The starting design is a nanobody (VHH) modelled against a YCII-related domain-containing protein from Enterobacterales. All structures and binding outcomes described here are computational estimates, and none has been measured.

Target sequence: MLYAITLYYTSPKDELEKSIDAHKKWLADNIKKGNVIFAGPLDDGTGGFILAYGLDSADMEDILAEDPFINLGLVKTEIKTIEPGICSSHFYSEWAGNAKAL

Starting nanobody: ELQLVESGGGLVQAGGSLTVSCAASGHNIDYFSLGWSRQAPGKERELVAVITASGSTEYADTVKGRFTISRDNAKNTLYLQMNSLKPEDTAMYYCAAELLASFGNVYWGQGTQVTVSG

Modelled complex:
Amino acid sequence: MLYAITLYYTSPKDELEKSIDAHKKWLADNIKKGNVIFAGPLDDGTGGFILAYGLDSADMEDILAEDPFINLGLVKTEIKTIEPGICSSHFYSEWAGNAKAL
Amino acid sequence: ELQLVESGGGLVQAGGSLTVSCAASGHNIDYFSLGWSRQAPGKERELVAVITASGSTEYADTVKGRFTISRDNAKNTLYLQMNSLKPEDTAMYYCAAELLASFGNVYWGQGTQVTVSG
């Protein structure tokens, strides 16, 4: 399954700033582990987006709970679970599940 | 896309004062860290001052006590007040912006020239 995760800032900017390095480290570690496909800030400045991959939604919840932005309650989290249907032939096949490559 | 345009540069005598401004467009600056950098001829670009999204400031040692960075989020504008100017402050001054939680994606202006004579 793919997970489209939107984080919206809900805390004072100074509280977010205190945790930003730890949040970035958590993102980088999970990209290296293959749990996160990509992440970045929303271009309107209101939060961030994470595209993640996992076979088990309970494991995905445990991974997300380790993000300092989430476990300190600094953001509102929205998660959409996506069954991959179609993808680019350049999209890594392990993340694509049963999607038809075009 | 965030765009940055500097203004207010010019020629000023040593000991004088000057304010440079940076107007942002395309997005509000509320969740950006903002800064001024400068580049003198033949030198590398150096950080002068930073103001974070929460309003905390940091200055290069060479400008502490003489320069003041400020932001007006309602006007989408960043300022640098420069006092007690010295000939070594002569440089192209660049506005910079980085989104909170970015991985080093910095938006840059085209710069404004400050020349300190005497």
């Amino acid at each position: 399954m793919l997970y489209a995760i939107t984080l919206y800032y809900t805390s004072p900017k100074d509280e977010l700033e205190k945790s930003i390095d730890a949040h970035k480290k958590w993102l980088a570690d999970n990209i290296k582990k293959g749990n996160v496909i990509f992440a970045g800030p929303l271009d309107d400045g209101t939060g961030g987006f994470i595209l993640a991959y996992g076979l088990d939604s309970a494991d995905m919840e445990d991974i997300l709970a380790e993000d300092p932005f989430i476990n300190l309650g600094l953001v509102k989290t929205e998660i959409k679970t996506i069954e991959p249907g179609i993808c680019s032939s350049h999209f890594y096949s392990e993340w694509a599940g049963n999607a038809k490559a075009l | 896309e965030l765009q940055l345009v500097e203004s207010g540069g010019g020629l000023v005598q040593a000991g004088g004062s000057l304010t440079v401004s940076c107007a942002a467009s395309g997005h509000n600056i509320d969740y950006f860290s903002l800064g001024w950098s400068r580049q003198a001829p033949g030198k590398e670009r150096e950080l002068v001052a930073v103001i974070t999204a929460s309003g905390s400031t940091e200055y290069a040692d060479t400008v502490k006590g003489r320069f003041t960075i400020s932001r007006d989020n309602a006007k989408n504008t960043l300022y640098l007040q420069m006092n007690s100017l010295k000939p070594e402050d002569t440089a192209m001054y660049y506005c910079a912006a980085e989104l909170l939680a970015s991985f080093g994606n910095v938006y840059w202006g085209q710069g404004t020239q400050v020349t300190v004579s005497g």

Residues are numbered sequentially along each chain, not by an antibody scheme. All three binding loops meet the target. In CDR1, H27 rests on target D43 and hydrogen-bonds to its backbone, the backbone of D30 bonds to target K13, and Y31 lies against target Y9, K13 and G45. In CDR2, A53 and S54 hydrogen-bond to target E17. CDR3 is more hydrophobic: L99, L100, A101 and F103 together cover target Y9, L16, I20, K24, L27 and P41.

The first mutant changes L to R at position 99, in CDR3, and predicted binding is improved. Leucine lies only against target P41. Arginine keeps that contact, reaches D43 to form a salt bridge, and hydrogen-bonds to the backbones of L42 and D43. Either its reach or its charge could suit this acidic target loop. The mutant becomes the parent, the best design so far and the basis for further mutations.

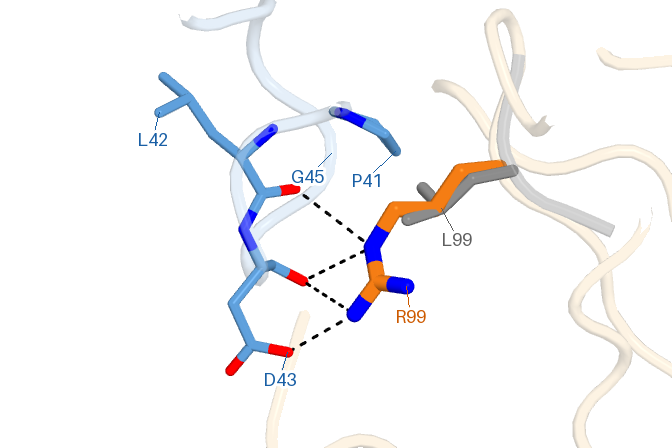
L to R at position 99 beside target P41, L42, D43 and G45, with the old side chain gray, the new one orange and target residues blue. Here and below, any dashes link polar atoms that lie close in one sampled model; only those that persist from model to model count as bonds in the text.

Combining Y to G at position 31 with R to L at position 99 gives much lower predicted affinity. No reliable bound arrangement emerges. The mutations remove both the ring lying on target Y9 and K13 and the salt bridge to D43. Restoring leucine merely undoes the previous gain, so the size of the drop suggests that the tyrosine matters too.

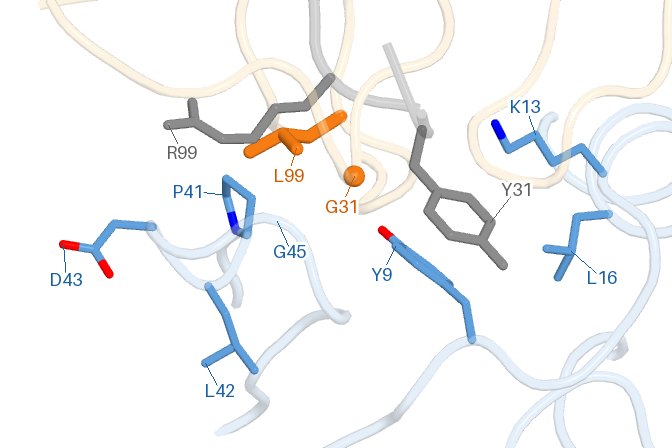
Y to G at position 31 and R to L at position 99, with target Y9, K13, P41 and D43.

Two CDR3 mutations, A to G at position 101 and F to W at position 103, are together predicted to improve binding. Residue 101 only grazes the target in either form, and tryptophan covers the same helix residues as phenylalanine, target K24 and L27. A broader ring may cover them better, or glycine may relax the loop, but the effects cannot be separated. Both mutations are carried forward.

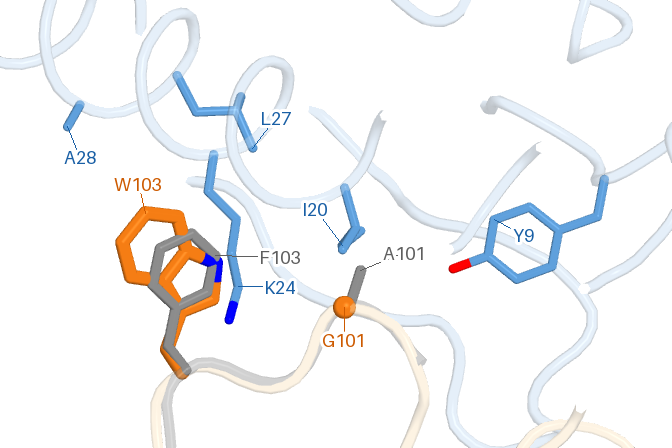
A to G at position 101 and F to W at position 103, with target Y9, I20, K24 and L27.

With A to I at position 53, in CDR2, predicted binding is essentially unchanged. Isoleucine gains contact with target K13 but loses the backbone hydrogen bond to E17, while binder T52 picks up a bond to that glutamate. The exchanges appear to cancel, and the parent stays.

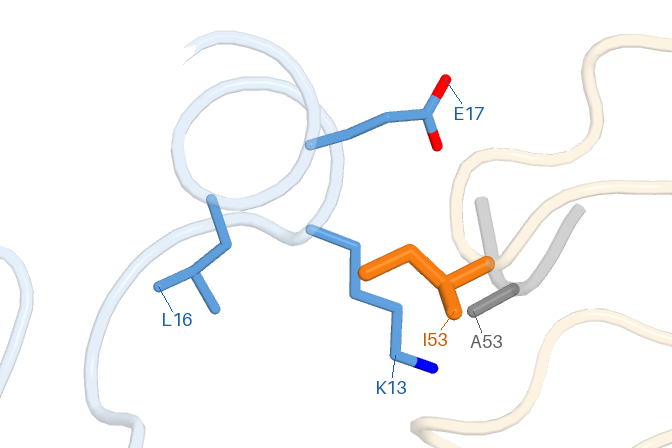
A to I at position 53, near target K13, L16 and E17.

A mutant with A to V at position 53 and S to F at position 54 scores far below the parent. Both backbone bonds to target E17 survive, and valine touches K13 and E17. Phenylalanine, however, gives up the serine's side-chain bond to E17 and its contact with K13. Losing a hydroxyl beside a carboxylate is a plausible cause, although valine may contribute.

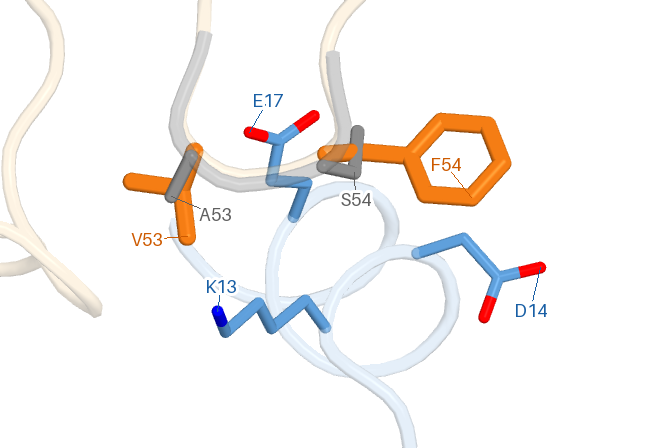
A to V at position 53 and S to F at position 54, with target K13, D14 and E17.

Changing R to I at position 99 raises predicted affinity. The salt bridge and hydrogen bond to target D43 disappear, and isoleucine nestles against P41, D43 and G45. Positive charge is apparently dispensable here. Arginine and isoleucine both touch more of this target loop than the original leucine, which points to fit as the common factor. This mutant is the new parent.

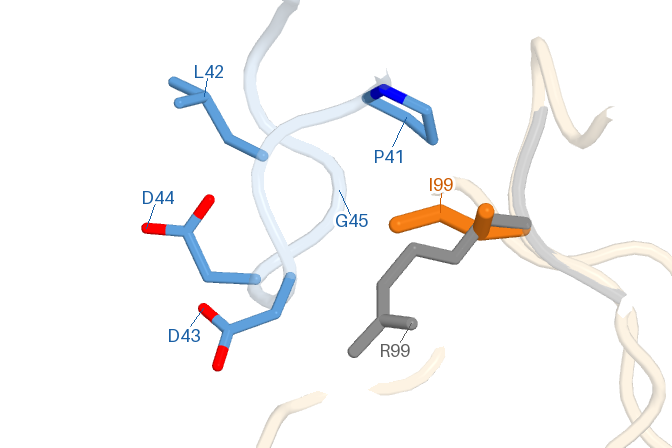
R to I at position 99, beside target P41 through G45.

In CDR1, F to Y at position 32 leaves predicted binding about the same. Phenylalanine only brushes target D43 and D44, and tyrosine only D43, so the added hydroxyl seems to find no useful partner. The parent keeps phenylalanine.

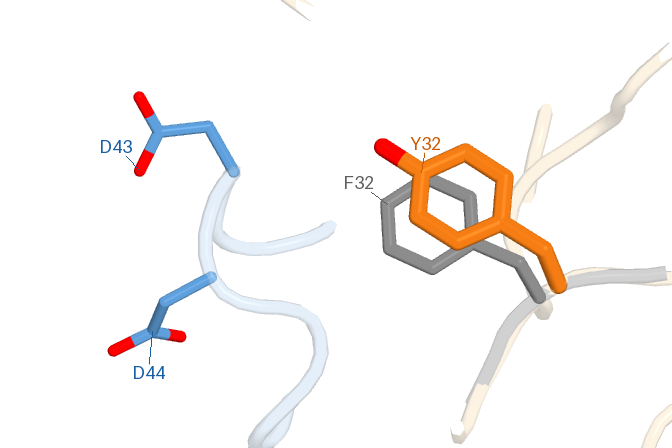
F to Y at position 32, near target D43 and D44.

The mutation F to V at position 32 is predicted to impair binding severely. Valine has no persistent contact with the target, and its neighbours shift: binder Y31 and I99 lose contact with target G45, I99 also leaves D43, and binder H27 and N28 form new bonds to the target backbone. The aromatic ring probably supports the binding loops, despite having little direct contact.

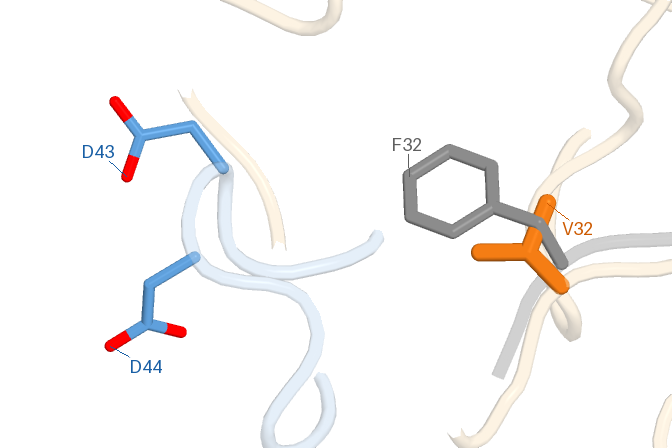
F to V at position 32, near target D43 and D44.

Predicted affinity is much lower with T to K at position 52, in CDR2. Threonine scarcely reaches target E17, whereas lysine lies against it without forming a salt bridge. These contacts do not explain the loss, but they show that nearby opposite charges need not pair.

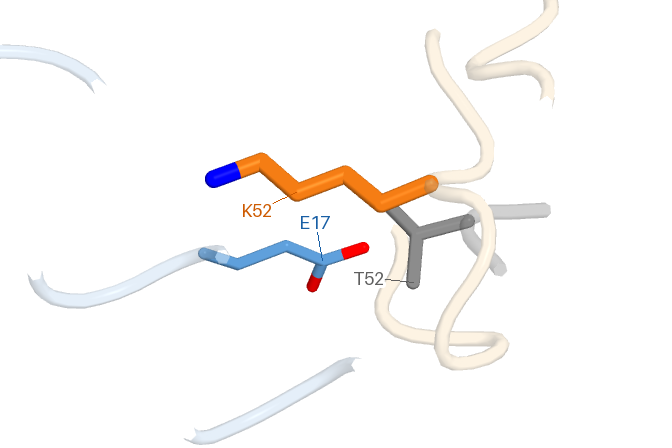
T to K at position 52, beside target E17.

With H to W at position 27, in CDR1, predicted binding is greatly reduced. The parent's histidine lies on target D43 and D44 and hydrogen-bonds to both the backbone and side chain of D43. The mutant cannot be placed with confidence, perhaps because a bulky, rigid indole fits this polar loop poorly.

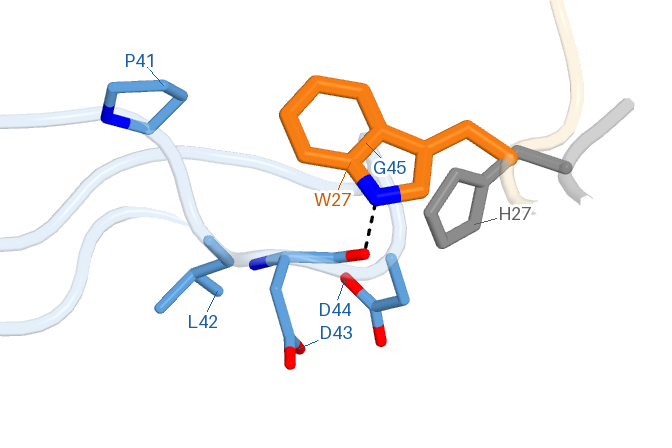
H to W at position 27, beside target P41 through G45.

The mutant with H to R at position 27 scores level with the parent and is not kept. Arginine still touches target D43 and bonds to its backbone, but makes no salt bridge. Elsewhere, binder I99 loses contact with target D43 and G45 while binder L100 gains target I20, in what may be an even trade.

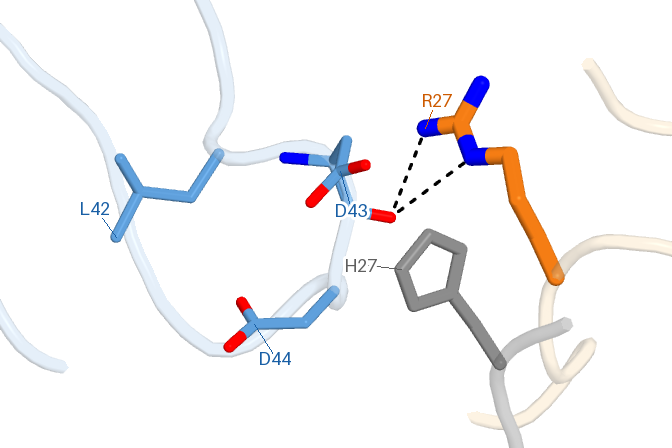
H to R at position 27, with target L42, D43 and D44.

Changing Y to I at position 31 sharply lowers predicted affinity. Tyrosine spans target Y9, K13 and G45, whereas the mutant finds no dependable binding position. Hydrophobicity alone seems insufficient, since a short, branched side chain lacks the ring's reach and flat face.

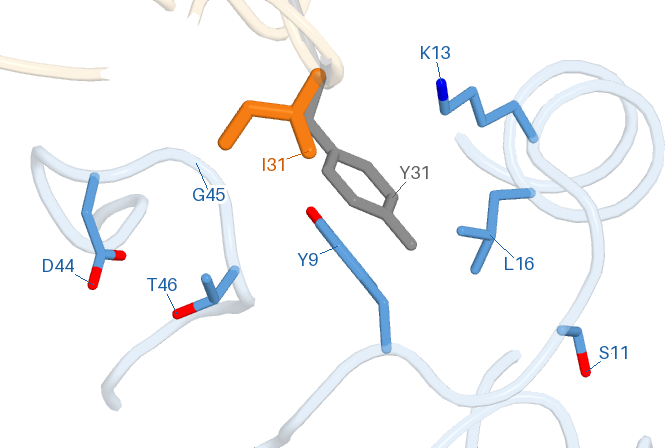
Y to I at position 31, overlaid on the parent's pose, with target Y9, K13, L16 and G45.

The CDR3 pair of L to F at position 100 and S to W at position 102 is far inferior by the score. In the parent, the backbones of these residues bond to target Y9 and K24 respectively, and the leucine sits against target Y9 and L16. The mutant's placement is uncertain. Larger rings may crowd this close approach, though neither can be blamed individually.

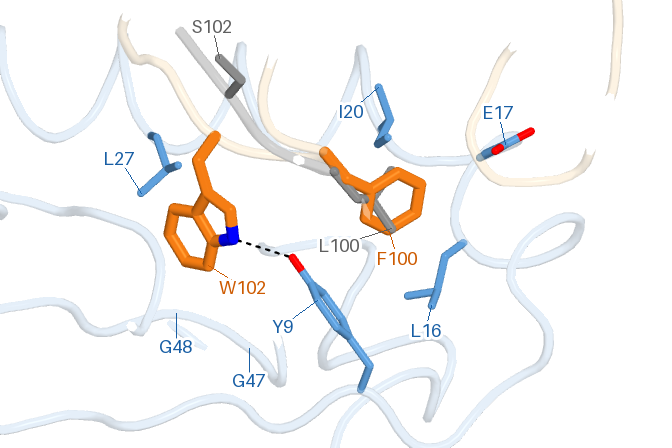
L to F at position 100 and S to W at position 102, with target Y9, L16, I20 and L27.

With Y to H at position 31, predicted binding falls steeply. Histidine retains contact with target Y9 and G45 but not K13, and binder I99 loses target G45. A smaller, more polar ring apparently cannot replace tyrosine along the lysine.

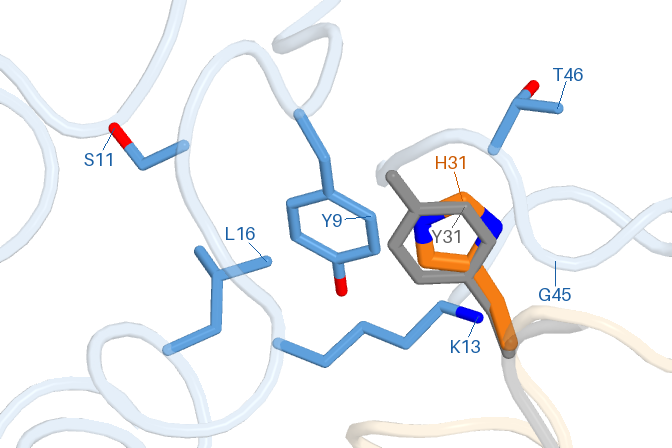
Y to H at position 31, with target Y9, K13, L16 and G45.

Predicted affinity is little altered by H to N at position 27, and the parent stands. Of the histidine's contacts, asparagine keeps only the hydrogen bond to the backbone of target D43, while binder L100 gains contact with target I20. Histidine, arginine and asparagine all make that bond, suggesting that it is this position's main contribution.

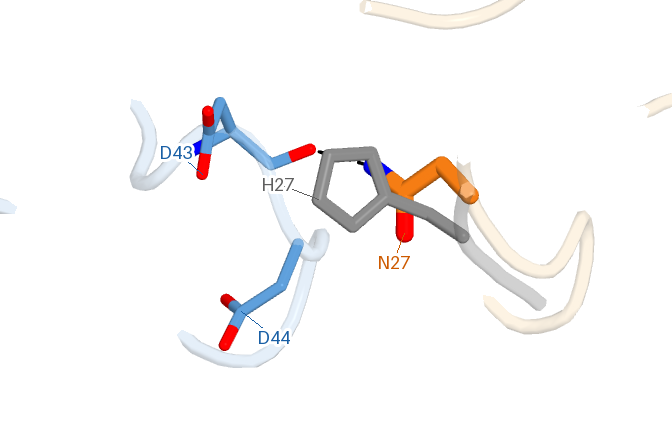
H to N at position 27, beside target D43 and D44.

Together, D to Y at position 30 and W to D at position 103 are predicted to weaken binding greatly. The modelled complex is too uncertain to read. In the parent, D30 bonds to target K13 through its backbone and W103 covers target K24 and L27. Aspartate would offer that patch little nonpolar surface, but the new tyrosine may also be harmful.

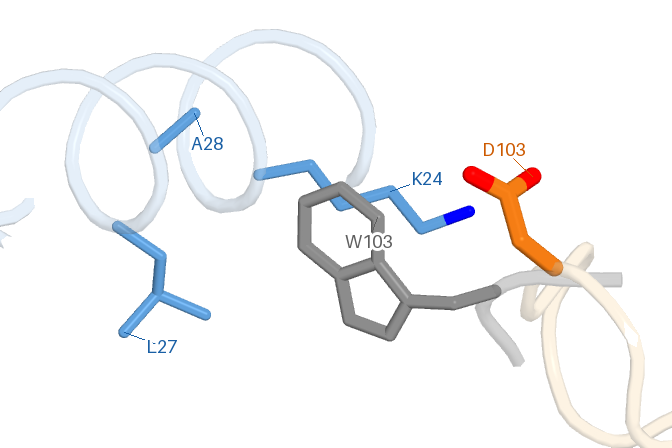
W to D at position 103, overlaid on the parent's pose, with target K24, L27 and A28.

A mutant carrying F to K at position 32 and S to Y at position 54 scores far beneath the parent. It yields no trustworthy complex. It lacks both the ring that seems to support CDR1 and the small hydroxyl side chain bonded to target E17, and either loss could be responsible.

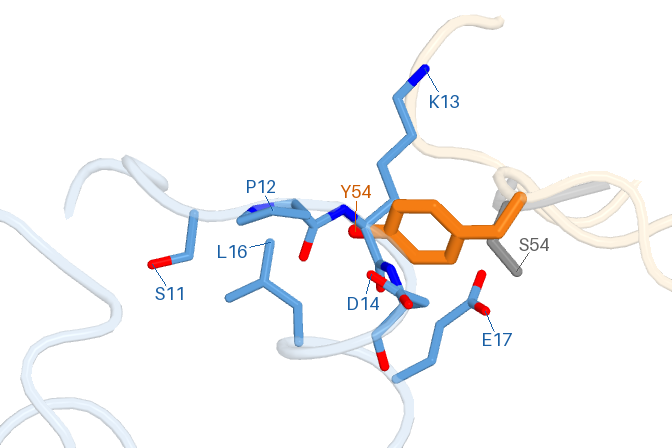
S to Y at position 54, overlaid on the parent's pose, with target S11, K13, D14 and E17.

Pairing S to Y at position 54 with W to E at position 103 strongly reduces predicted binding. Again no bound arrangement is well supported. Tyrosine may be too large for the serine's place beside target K13, D14 and E17, and glutamate would be a poor partner for target L27, even with K24 nearby. Their separate shares are unknown.

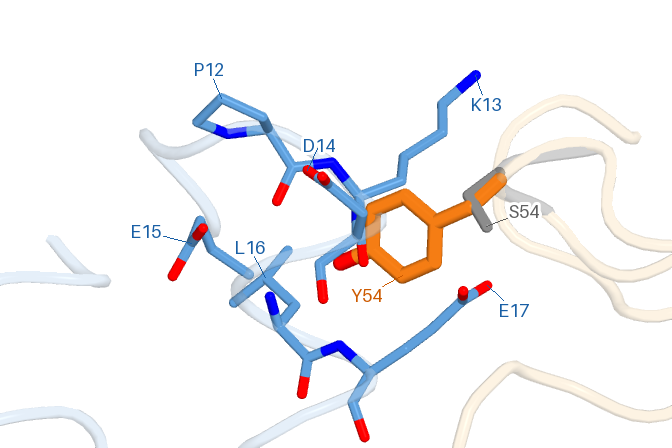
S to Y at position 54, overlaid on the parent's pose, with target P12 through E17.

The best design overall carries L to I at position 99, A to G at position 101 and F to W at position 103, all in CDR3. Its predicted binding is far better than that of the starting design, and its interface is modelled with moderate confidence.

Final nanobody: ELQLVESGGGLVQAGGSLTVSCAASGHNIDYFSLGWSRQAPGKERELVAVITASGSTEYADTVKGRFTISRDNAKNTLYLQMNSLKPEDTAMYYCAAEILGSWGNVYWGQGTQVTVSG

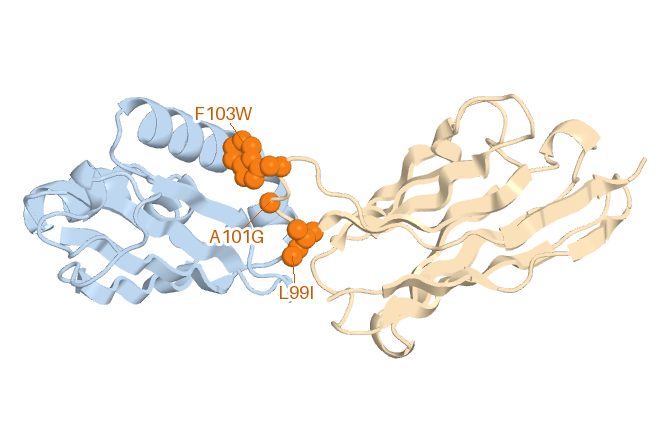
The final complex, with the target pale blue, the binder pale orange and side chains that differ from the start as orange spheres.

Against this target, the predictions favor well-fitted nonpolar contacts supported by hydrogen bonds, many involving backbone atoms. In CDR3, they favor isoleucine at 99 against target P41, D43 and G45, leucine at 100 against target Y9 and L16, and an aromatic residue at 103 over target K24 and L27, best as tryptophan paired with glycine at 101. In CDR1, they favor tyrosine at 31, phenylalanine or tyrosine at 32, and a polar residue at 27 that can bond to the backbone of target D43. In CDR2, they favor threonine at 52 and serine at 54 beside target E17, while 53 accepts alanine or isoleucine.

The predictions argue against tryptophan at binder position 27, smaller side chains at 31 or 32, and lysine at 52. On the less direct evidence of paired mutations, they also disfavor bulky rings at 54, 100 and 102 and acidic residues at 103. Although the site is rich in acids, fit appears to count for more than added positive charge.